# Mutating a minibinder against FabZ

FabZ, or 3-hydroxyacyl-[acyl-carrier-protein] dehydratase, is an enzyme of bacterial fatty acid synthesis. The site considered here spans several strands and an adjoining helix and loops, mixing hydrophobic and charged side chains.

Target sequence: MTTTTLDIHQILKLLPHRYPFLLVDRVLDMEKGKRITALKNVTMNEPFFNGHFPHRPVMPGVLMLEAMAQAAALLSFHSLDIVPDDNTVYYFAAIDGARFKRPVEPGDQLTLEVEIERMKAGISKFKGRALVGSELACEATLMCAMRQIN

The 87-residue minibinder meets it with its third helix and first two strands.

Starting sequence: GVLELIFSPGGNFLGFHFNMPPEMTENTPAPEFLEAFLKQLEEAKEEFSDDEKEAFESLKKKLEDPEYRKQFEEDLKEILKEMFFNR

Predicted complex (target, then binder):
């Protein structure tokens, strides 16, 4: 079966997020109704290192969670065959059971792995993981609501 | 675990820590969940960045549409029920 990949230009058509809130650089693989693997390159130039922390740059845990939520949104659009338009598709994510296993620092490439646990009536539940290489950095359960608004 | 509710309306990140009011149950009507959600956002907004404040104002403007508000209330209630009251 074909591997679905998305470059940044395709991601920009699907997610409304822009600098500094867009946290997905590339989709490496995606299987409809099942899972997504995406990535975020973490560089010294990330705006969230300003003040976090002056002598030891560490990616805030909440932004790892947001990155996973953005990957979940991409998986949802793909799985539901929704192409967002200019009118607005709202969503929000709720997160439970977040665990942080290692710090994420400049030079790390964050792999975002998100799996669908349930999609029902526009509300979706996911299991998410963020990894650096083979090491788990973060895991959580995510939920979001996706609607077309006119 | 502690529930963090991340909200990204119109493409801006807006995360905060929602605290379920102790009087609320899975039978609480959806508008009351929304009211509590918005109240906590208002209390947190002084810590928001300019982009986060814009996202919150955009949400409030969209909630002026009754159909948008109704759908948002039901979605929010379903998410909060799953996270806080699911057995």
């Amino acid at each position: 079966m074909t591997t679905t990949t998305l470059d940044i230009h395709q991601i920009l058509k699907l997610l409304p997020h822009r600098y500094p809130f867009l946290l997905v650089d590339r989709v490496l693989d995606m299987e409809k109704g099942k899972r997504i693997t995406a990535l975020k390159n973490v560089t010294m130039n990330e705006p969230f290192f300003n003040g976090h922390f002056p002598h030891r740059p560490v990616m805030p845990g909440v932004l790892m969670l947001e990155a996973m939520a953005q990957a979940a949104a991409l998986l949802s659009f793909h799985s539901l065959d929704i192409v967002p338009d200019d009118n607005t598709v709202y969503y929000f994510a709720a997160i439970d059971g977040a665990r942080f296993k290692r710090p994420v620092e400049p030079g790390d490439q964050l792999t975002l792995e998100v799996e669908i646990e349930r999609m029902k009536a526009g509300i979706s539940k996911f299991k998410g993981r963020a990894l650096v290489g083979s090491e788990l950095a973060c895991e959580a359960t995510l939920m979001c609501a996706m609607r077309q608004i006119n | 675990g502690v529930l963090e509710l991340i909200f990204s309306p119109g493409g801006n990140f807006l995360g905060f820590h929602f605290n379920m009011p102790p009087e609320m149950t899975e039978n609480t009507p959806a508008p009351e969940f929304l009211e509590a959600f918005l109240k906590q956002l208002e209390e947190a907004k002084e810590e928001f960045s300019d982009d986060e404040k814009e996202a919150f104002e955009s949400l409030k403007k969209k909630l002026e549409d009754p159909e948008y508000r109704k759908q948002f209330e039901e979605d929010l209630k379903e998410i909060l029920k799953e996270m806080f009251f699911n057995r």

All structures and binding effects here are computed, not measured. Each mutant is built on and compared with the incumbent, the best design so far. Mutated residues always belong to the binder, and their contact partners to the target.

## D75E

Asp75, in the third helix, hydrogen-bonds to Tyr90, touches Ala145 and forms a salt bridge with Arg147. What does a longer acid do?

Prediction: The modelled interaction gets weaker. No reliable pose emerges, but charge is conserved, so side-chain length probably matters.

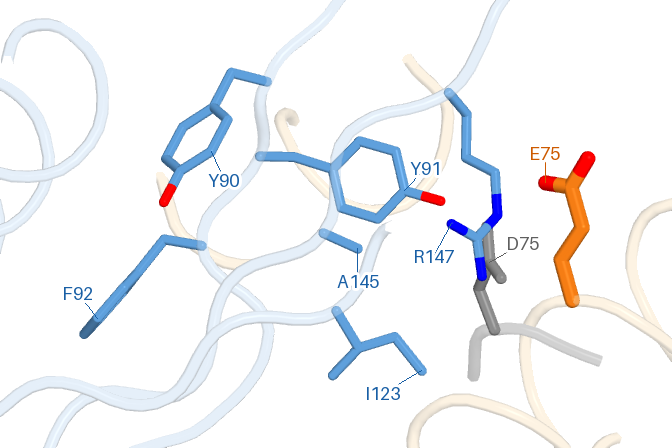
D75E near Tyr90 and Arg147, with the old side chain gray, the new orange and target residues blue. Each close-up shows one of several predicted models, with close polar atoms joined by dashes; the discussion ignores those that don't recur across predictions.

## L5E + F7M + M83G

First-strand Leu5 and Phe7 graze Ala93 and Tyr91 respectively, while helical Met83 rests on Ala94, Ile95, Asp96 and Met143. What if all three change?

Prediction: The mutant is a poorer predicted binder. Its placement is uncertain; glycine may cost both packing and helix stability.

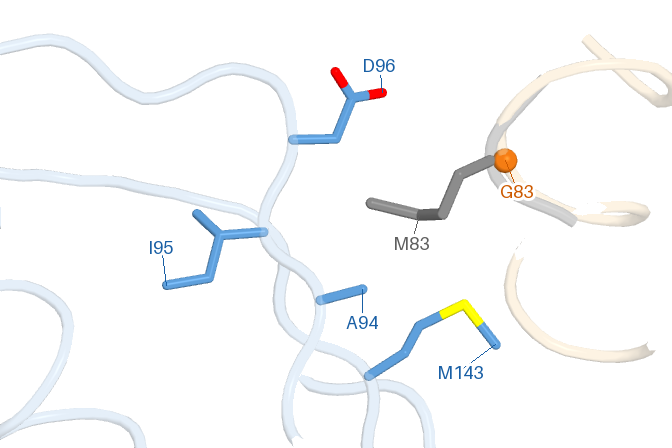
M83G, overlaid on the earlier pose, near target Ala94, Ile95 and Met143.

## L3V + Y68F + K81R

Leu3 touches Ala94, Tyr68 touches Tyr90 and Ile149, and Lys81 has no lasting partner. Do conservative swaps matter?

Prediction: Modelled binding is about the same, so the incumbent stays. Val3 still reaches Ala94, while binder Phe72 and Asp75 trade target Tyr90 for Tyr91, perhaps an even exchange.

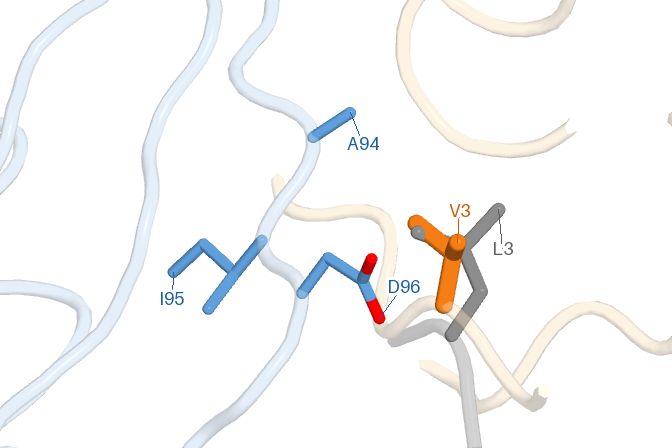
L3V beside target Ala94, Ile95 and Asp96.

## D51F + Y68F + E82W

Asp51 brushes Phe21, Tyr68 meets Tyr90 and Ile149, and Glu82 forms salt bridges with Arg118 and Lys125. How do these aromatic replacements fare?

Prediction: Computed binding hardly changes, and the mutations are dropped. Tryptophan cannot form those bridges, but without a dependable pose any compensation remains unexplained.

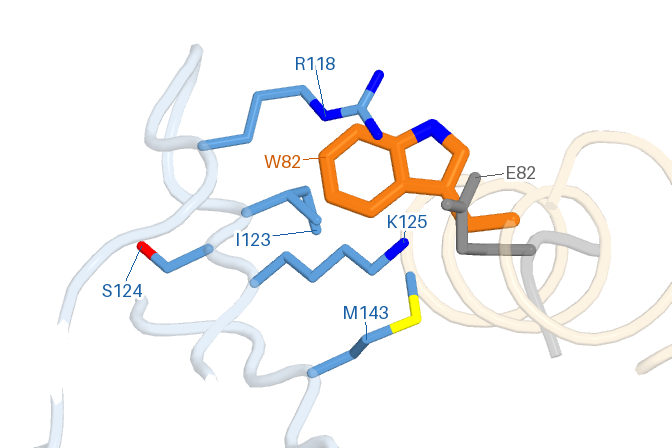
E82W near target Arg118, Lys125 and Met143.

## F72Y

Phe72, in the third helix, leans on Tyr90. What does adding a hydroxyl do?

Prediction: It is predicted to impair binding. The pose is unresolved, though a polar group may be costly to bury here.

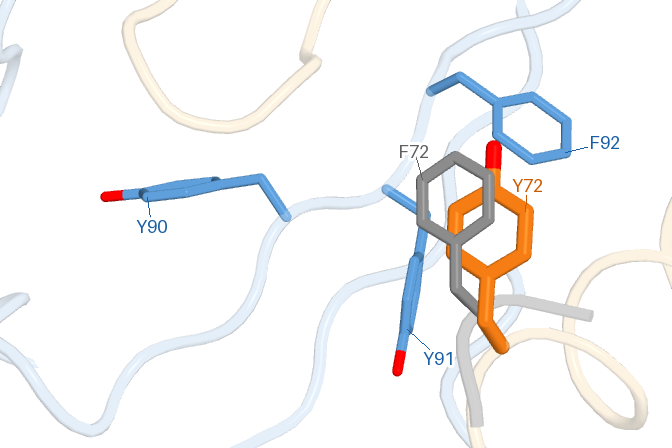
F72Y beside target Tyr90, Tyr91 and Phe92.

## S8M + D51A + I79R

Ser8 skims Tyr91, Asp51 skims Phe21, and helical Ile79 sits against Phe92 and Cys144. What follows from replacing them?

Prediction: This mutant is predicted to bind worse. It cannot be placed reliably, but arginine's charge on a hydrophobic patch is a plausible cause.

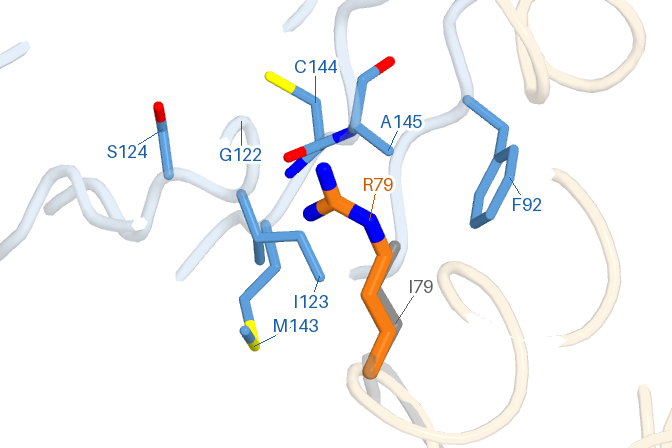
I79R, overlaid on the earlier pose, near target Phe92, Ile123 and Cys144.

## F13Y + S49E + E82D

Second-strand Phe13 contacts Glu66, loop residue Ser49 has no regular partner, and Glu82 pairs with Arg118 and Lys125. How does this trio do?

Prediction: The modelled interaction gets weaker. The shorter acid or added hydroxyl could be responsible, but there is no trustworthy pose to check.

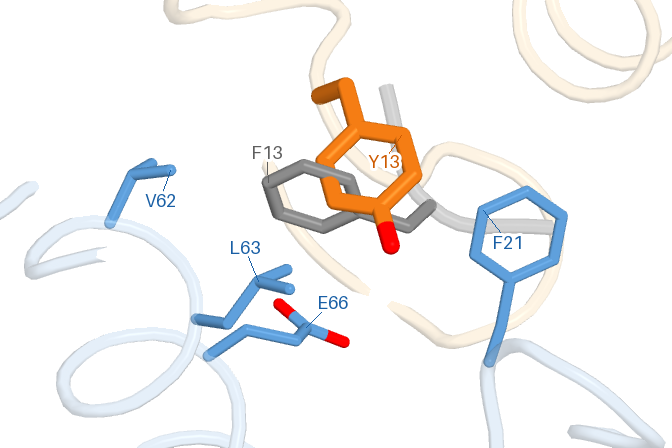
F13Y, overlaid on the earlier pose, near target Phe21, Leu63 and Glu66.

## E4I

Glu4, in the first strand, makes glancing contact with Val62, Ala94 and Ile95. What happens with a branched hydrocarbon instead?

Prediction: The mutant is predicted to bind far better and becomes the incumbent. Ile4 nestles against Phe92 and Ala94. Binder Val2 now meets Ala94, and binder Leu3 gains packing and a backbone hydrogen bond with Ile95, although some contacts with target Tyr90 and Glu66 go. Isoleucine favors strands and nonpolar surroundings, so it probably helps the binder's strand pair with the target's.

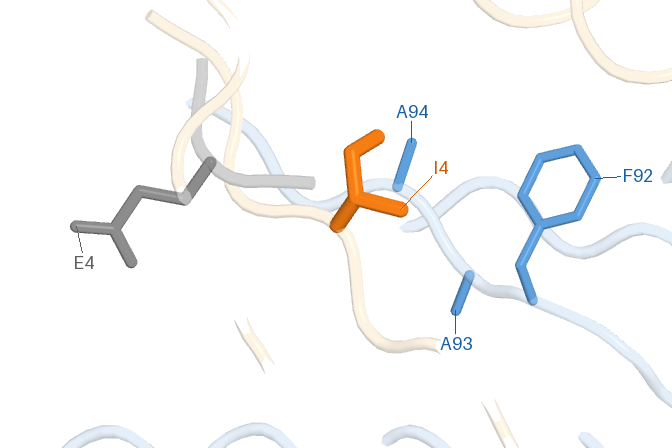
E4I near target Phe92, Ala93 and Ala94, with the old binder overlaid on the new pose.

## F7Y + G15P + D51H

Phe7 now lies along Tyr90 through Ala93, hydrogen-bonding backbone to backbone with Tyr91. Gly15 lacks a stable contact, and Asp51 grazes Phe21. What does changing them bring?

Prediction: The combination is predicted to improve binding and is carried forward. Tyr7 keeps those contacts and adds a hydrogen bond to Glu66, Pro15 rests on Val62, and His51 has no consistent partner. The new hold on the target's helix may explain the gain, though no mutation is tested alone.

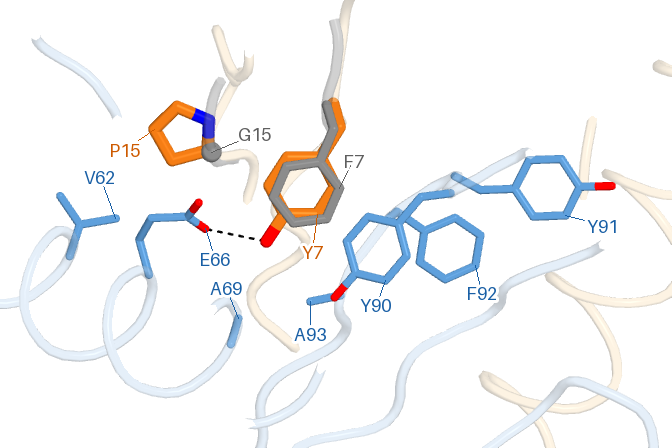
F7Y and G15P with target Val62, Glu66 and Tyr90 through Ala93.

## G1S + M24F + D65N

Gly1, Met24 and Asp65 are loop residues without steady target contacts. Does replacing them register?

Prediction: This is a better predicted binder and the new incumbent. Ser1 brushes Asp96, and binder Ile79 picks up Cys144, but these small changes do not clearly explain the result.

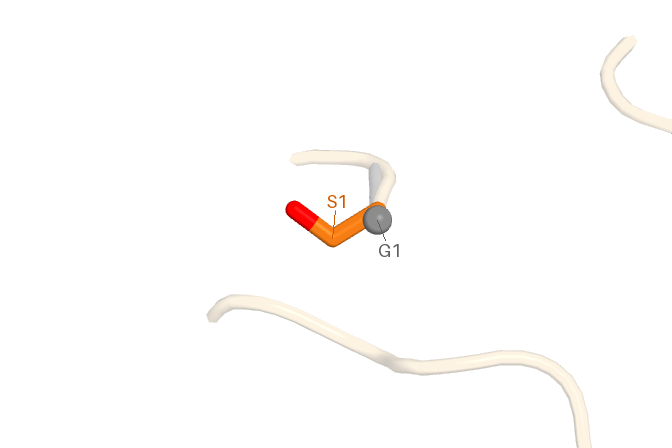
G1S, with no target residue close enough to draw.

## G10K + H17P + D50P

Gly10 lightly touches the loop from Pro16 to Arg18, while binder His17 and Asp50 have no firm partners. What do a lysine and two prolines do?

Prediction: Modelled binding stays level, and the incumbent remains. None of the new residues holds the target, and contacts gained and lost elsewhere may cancel.

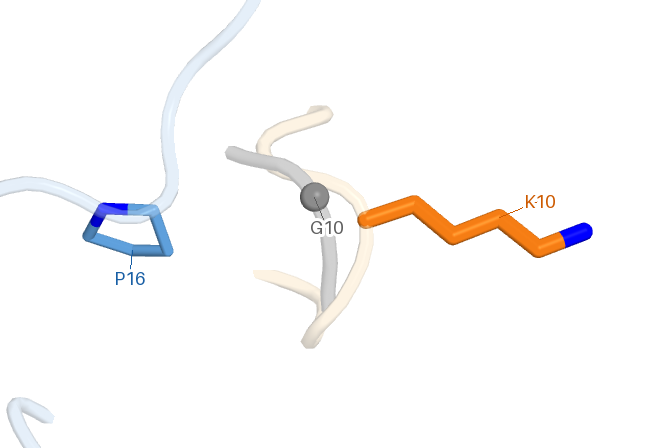
G10K near target Pro16.

## Q71E

Gln71, in the third helix, lies against Arg147. What about an acid beside that positive charge?

Prediction: The mutation is predicted to impair binding. Glu71 hydrogen-bonds to Tyr91 instead of pairing with Arg147. Binder Ile79 loses Cys144 and binder Met83 loses Ile95, suggesting that the helix sits less snugly.

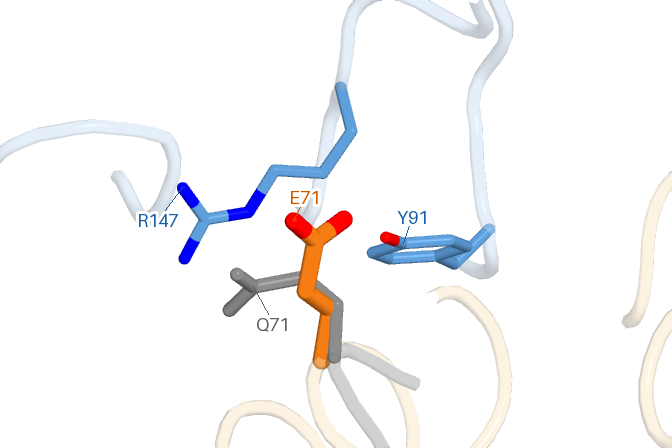
Q71E with target Tyr91 and Arg147.

## V2K + G11S + F13Y

Val2 skims Ala94 through Asp96, and Gly11 skims Pro16, His17 and Phe21. Phe13 presses against Phe21, Leu63 and Glu66. How do more polar replacements fare?

Prediction: The modelled interaction gets much weaker. Lys2 gains a salt bridge with Asp96, Ser11 meets His17 and Phe21, and Tyr13 keeps the same partners. However, binder Asn12, Tyr68 and Met83 lose Phe21, Tyr91 and Ile95 respectively, which may outweigh the gains.

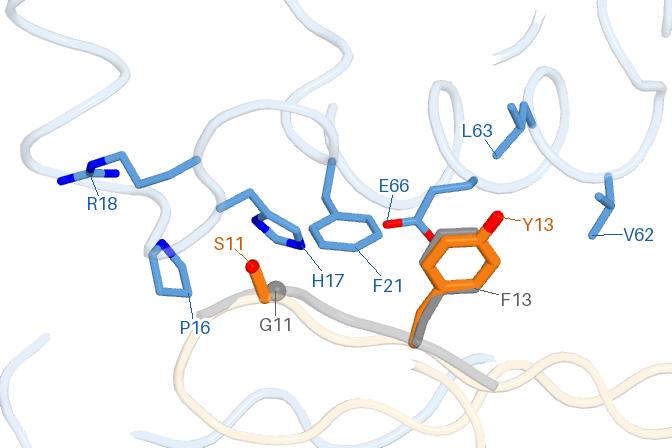
F13Y and G11S near target His17, Phe21, Leu63 and Glu66.

## D50P

Asp50, in the second helix, makes no sustained target contact. What does this proline do alone?

Prediction: Computed binding is essentially unchanged, and the mutation is not kept. Pro50 also leaves the target alone, which probably explains the tolerance.

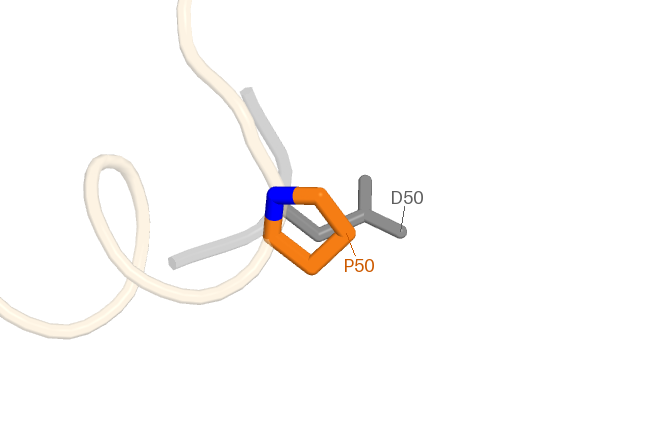
D50P, with no target residue near enough to show.

## I6Y + G11I + E78L

Ile6 grazes Tyr91 and Phe92, Gly11 brushes the loop around Phe21, and Glu78 rests on Ile123. What do two bulkier residues and one fewer charge do?

Prediction: The result is a far poorer predicted binder. Tyr6 engages Tyr90 through Phe92, including a backbone bond to Tyr91, Ile11 only skims Phe21, and Leu78 retains Ile123. Binder Ile4, Leu5 and Tyr7 all lose some packing, hinting at disturbed strand pairing.

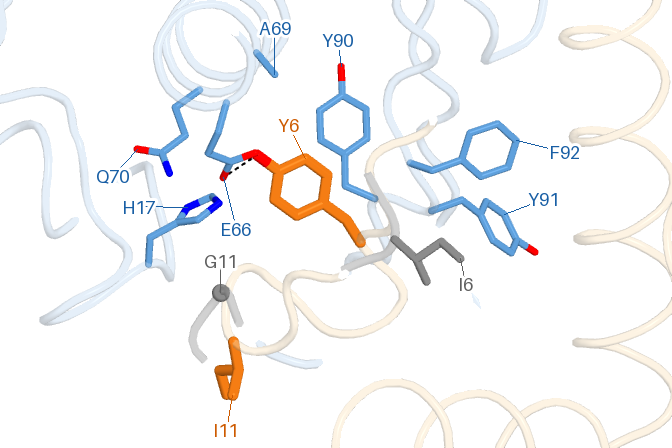
I6Y and G11I near target His17, Glu66 and Tyr90 through Phe92.

## T25S

Thr25 sits in a loop with no regular target partner. Does its methyl group matter?

Prediction: Modelled binding holds steady, and the incumbent stays. Ser25 is likewise unengaged, so the methyl appears dispensable.

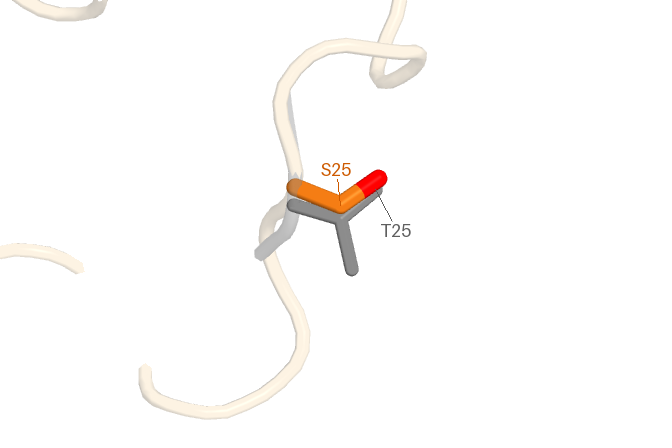
T25S, with no target residue within drawing range.

## L3F + N12R + D75P

Leu3 holds Ile95, Asn12 touches Phe21, and Asp75 meets Tyr91 and Ala145 while pairing with Arg147. What happens when all three are replaced?

Prediction: The mutant is predicted to bind much worse. Phe3 adds Val62 and Leu65, and Arg12 keeps Phe21, but Pro75 forfeits the salt bridge. Proline also lacks the backbone NH that a helix uses, making it a likely contributor.

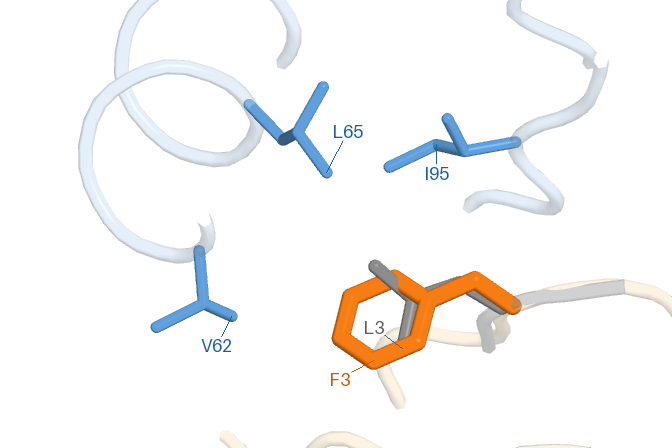
L3F beside target Val62, Leu65 and Ile95.

## G11S + F13M + D75P

Gly11 borders the Phe21 loop, Phe13 contacts Phe21, Leu63 and Glu66, and Asp75 bridges to Arg147. How does this combination fare?

Prediction: It is predicted to impair binding severely. Ser11 makes only faint contacts, Met13 retains just Glu66, and Pro75 again lacks the bridge. Binder Asn12 and His51 also lose packing with Phe21, so the damage may involve both that patch and the third helix.

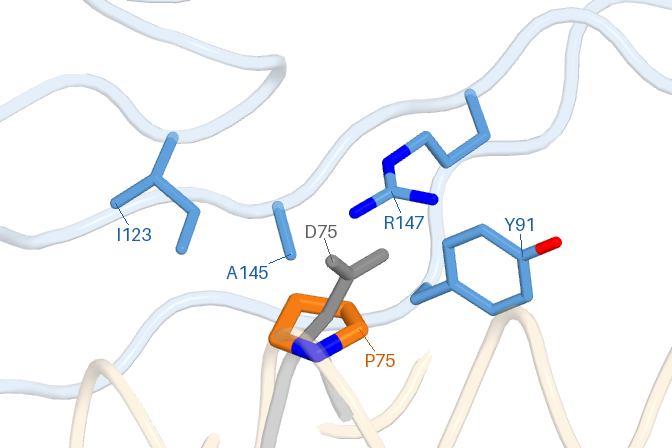
D75P near target Tyr91, Ile123, Ala145 and Arg147.

## What FabZ wants from a binder

The best design carries G1S + E4I + F7Y + G15P + M24F + D51H + D65N. It is predicted to bind far better than the start, with a confidently modelled interface.

Final sequence: SVLILIYSPGGNFLPFHFNMPPEFTENTPAPEFLEAFLKQLEEAKEEFSDHEKEAFESLKKKLENPEYRKQFEEDLKEILKEMFFNR

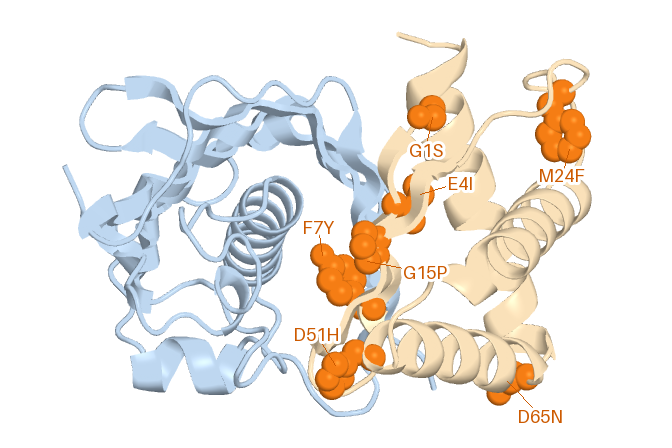
The final complex, with the target pale blue, the binder pale orange and changed side chains as orange spheres.

The predictions favor a first strand paired with the target's, with backbone hydrogen bonds from binder Leu3, Leu5 and Tyr7 to target Ile95, Ala93 and Tyr91. Hydrophobic isoleucine at position 4 gives the clearest single gain. Tyr7 and Pro15, introduced together, reach target Glu66 and Val62, while binder Phe13 lays a nonpolar ring against Phe21 and Leu63.

Along the third helix, they favor hydrophobic Phe72, Leu76, Ile79 and Met83 over the target surface around Phe92 and Met143. Acids flank this patch: binder Asp75 pairs with Arg147, and binder Glu82 with Arg118 and Lys125, though one mutant replaces Glu82 at no net predicted cost.

The predictions argue against glutamate at binder positions 71 or 75 and tyrosine at 72. Less certainly, since the mutations come in groups, they disfavor proline at 75, charge at 79, glycine at 83, and replacing Gly11 or Phe13. A new local contact is best judged by whether the rest of the interface survives it.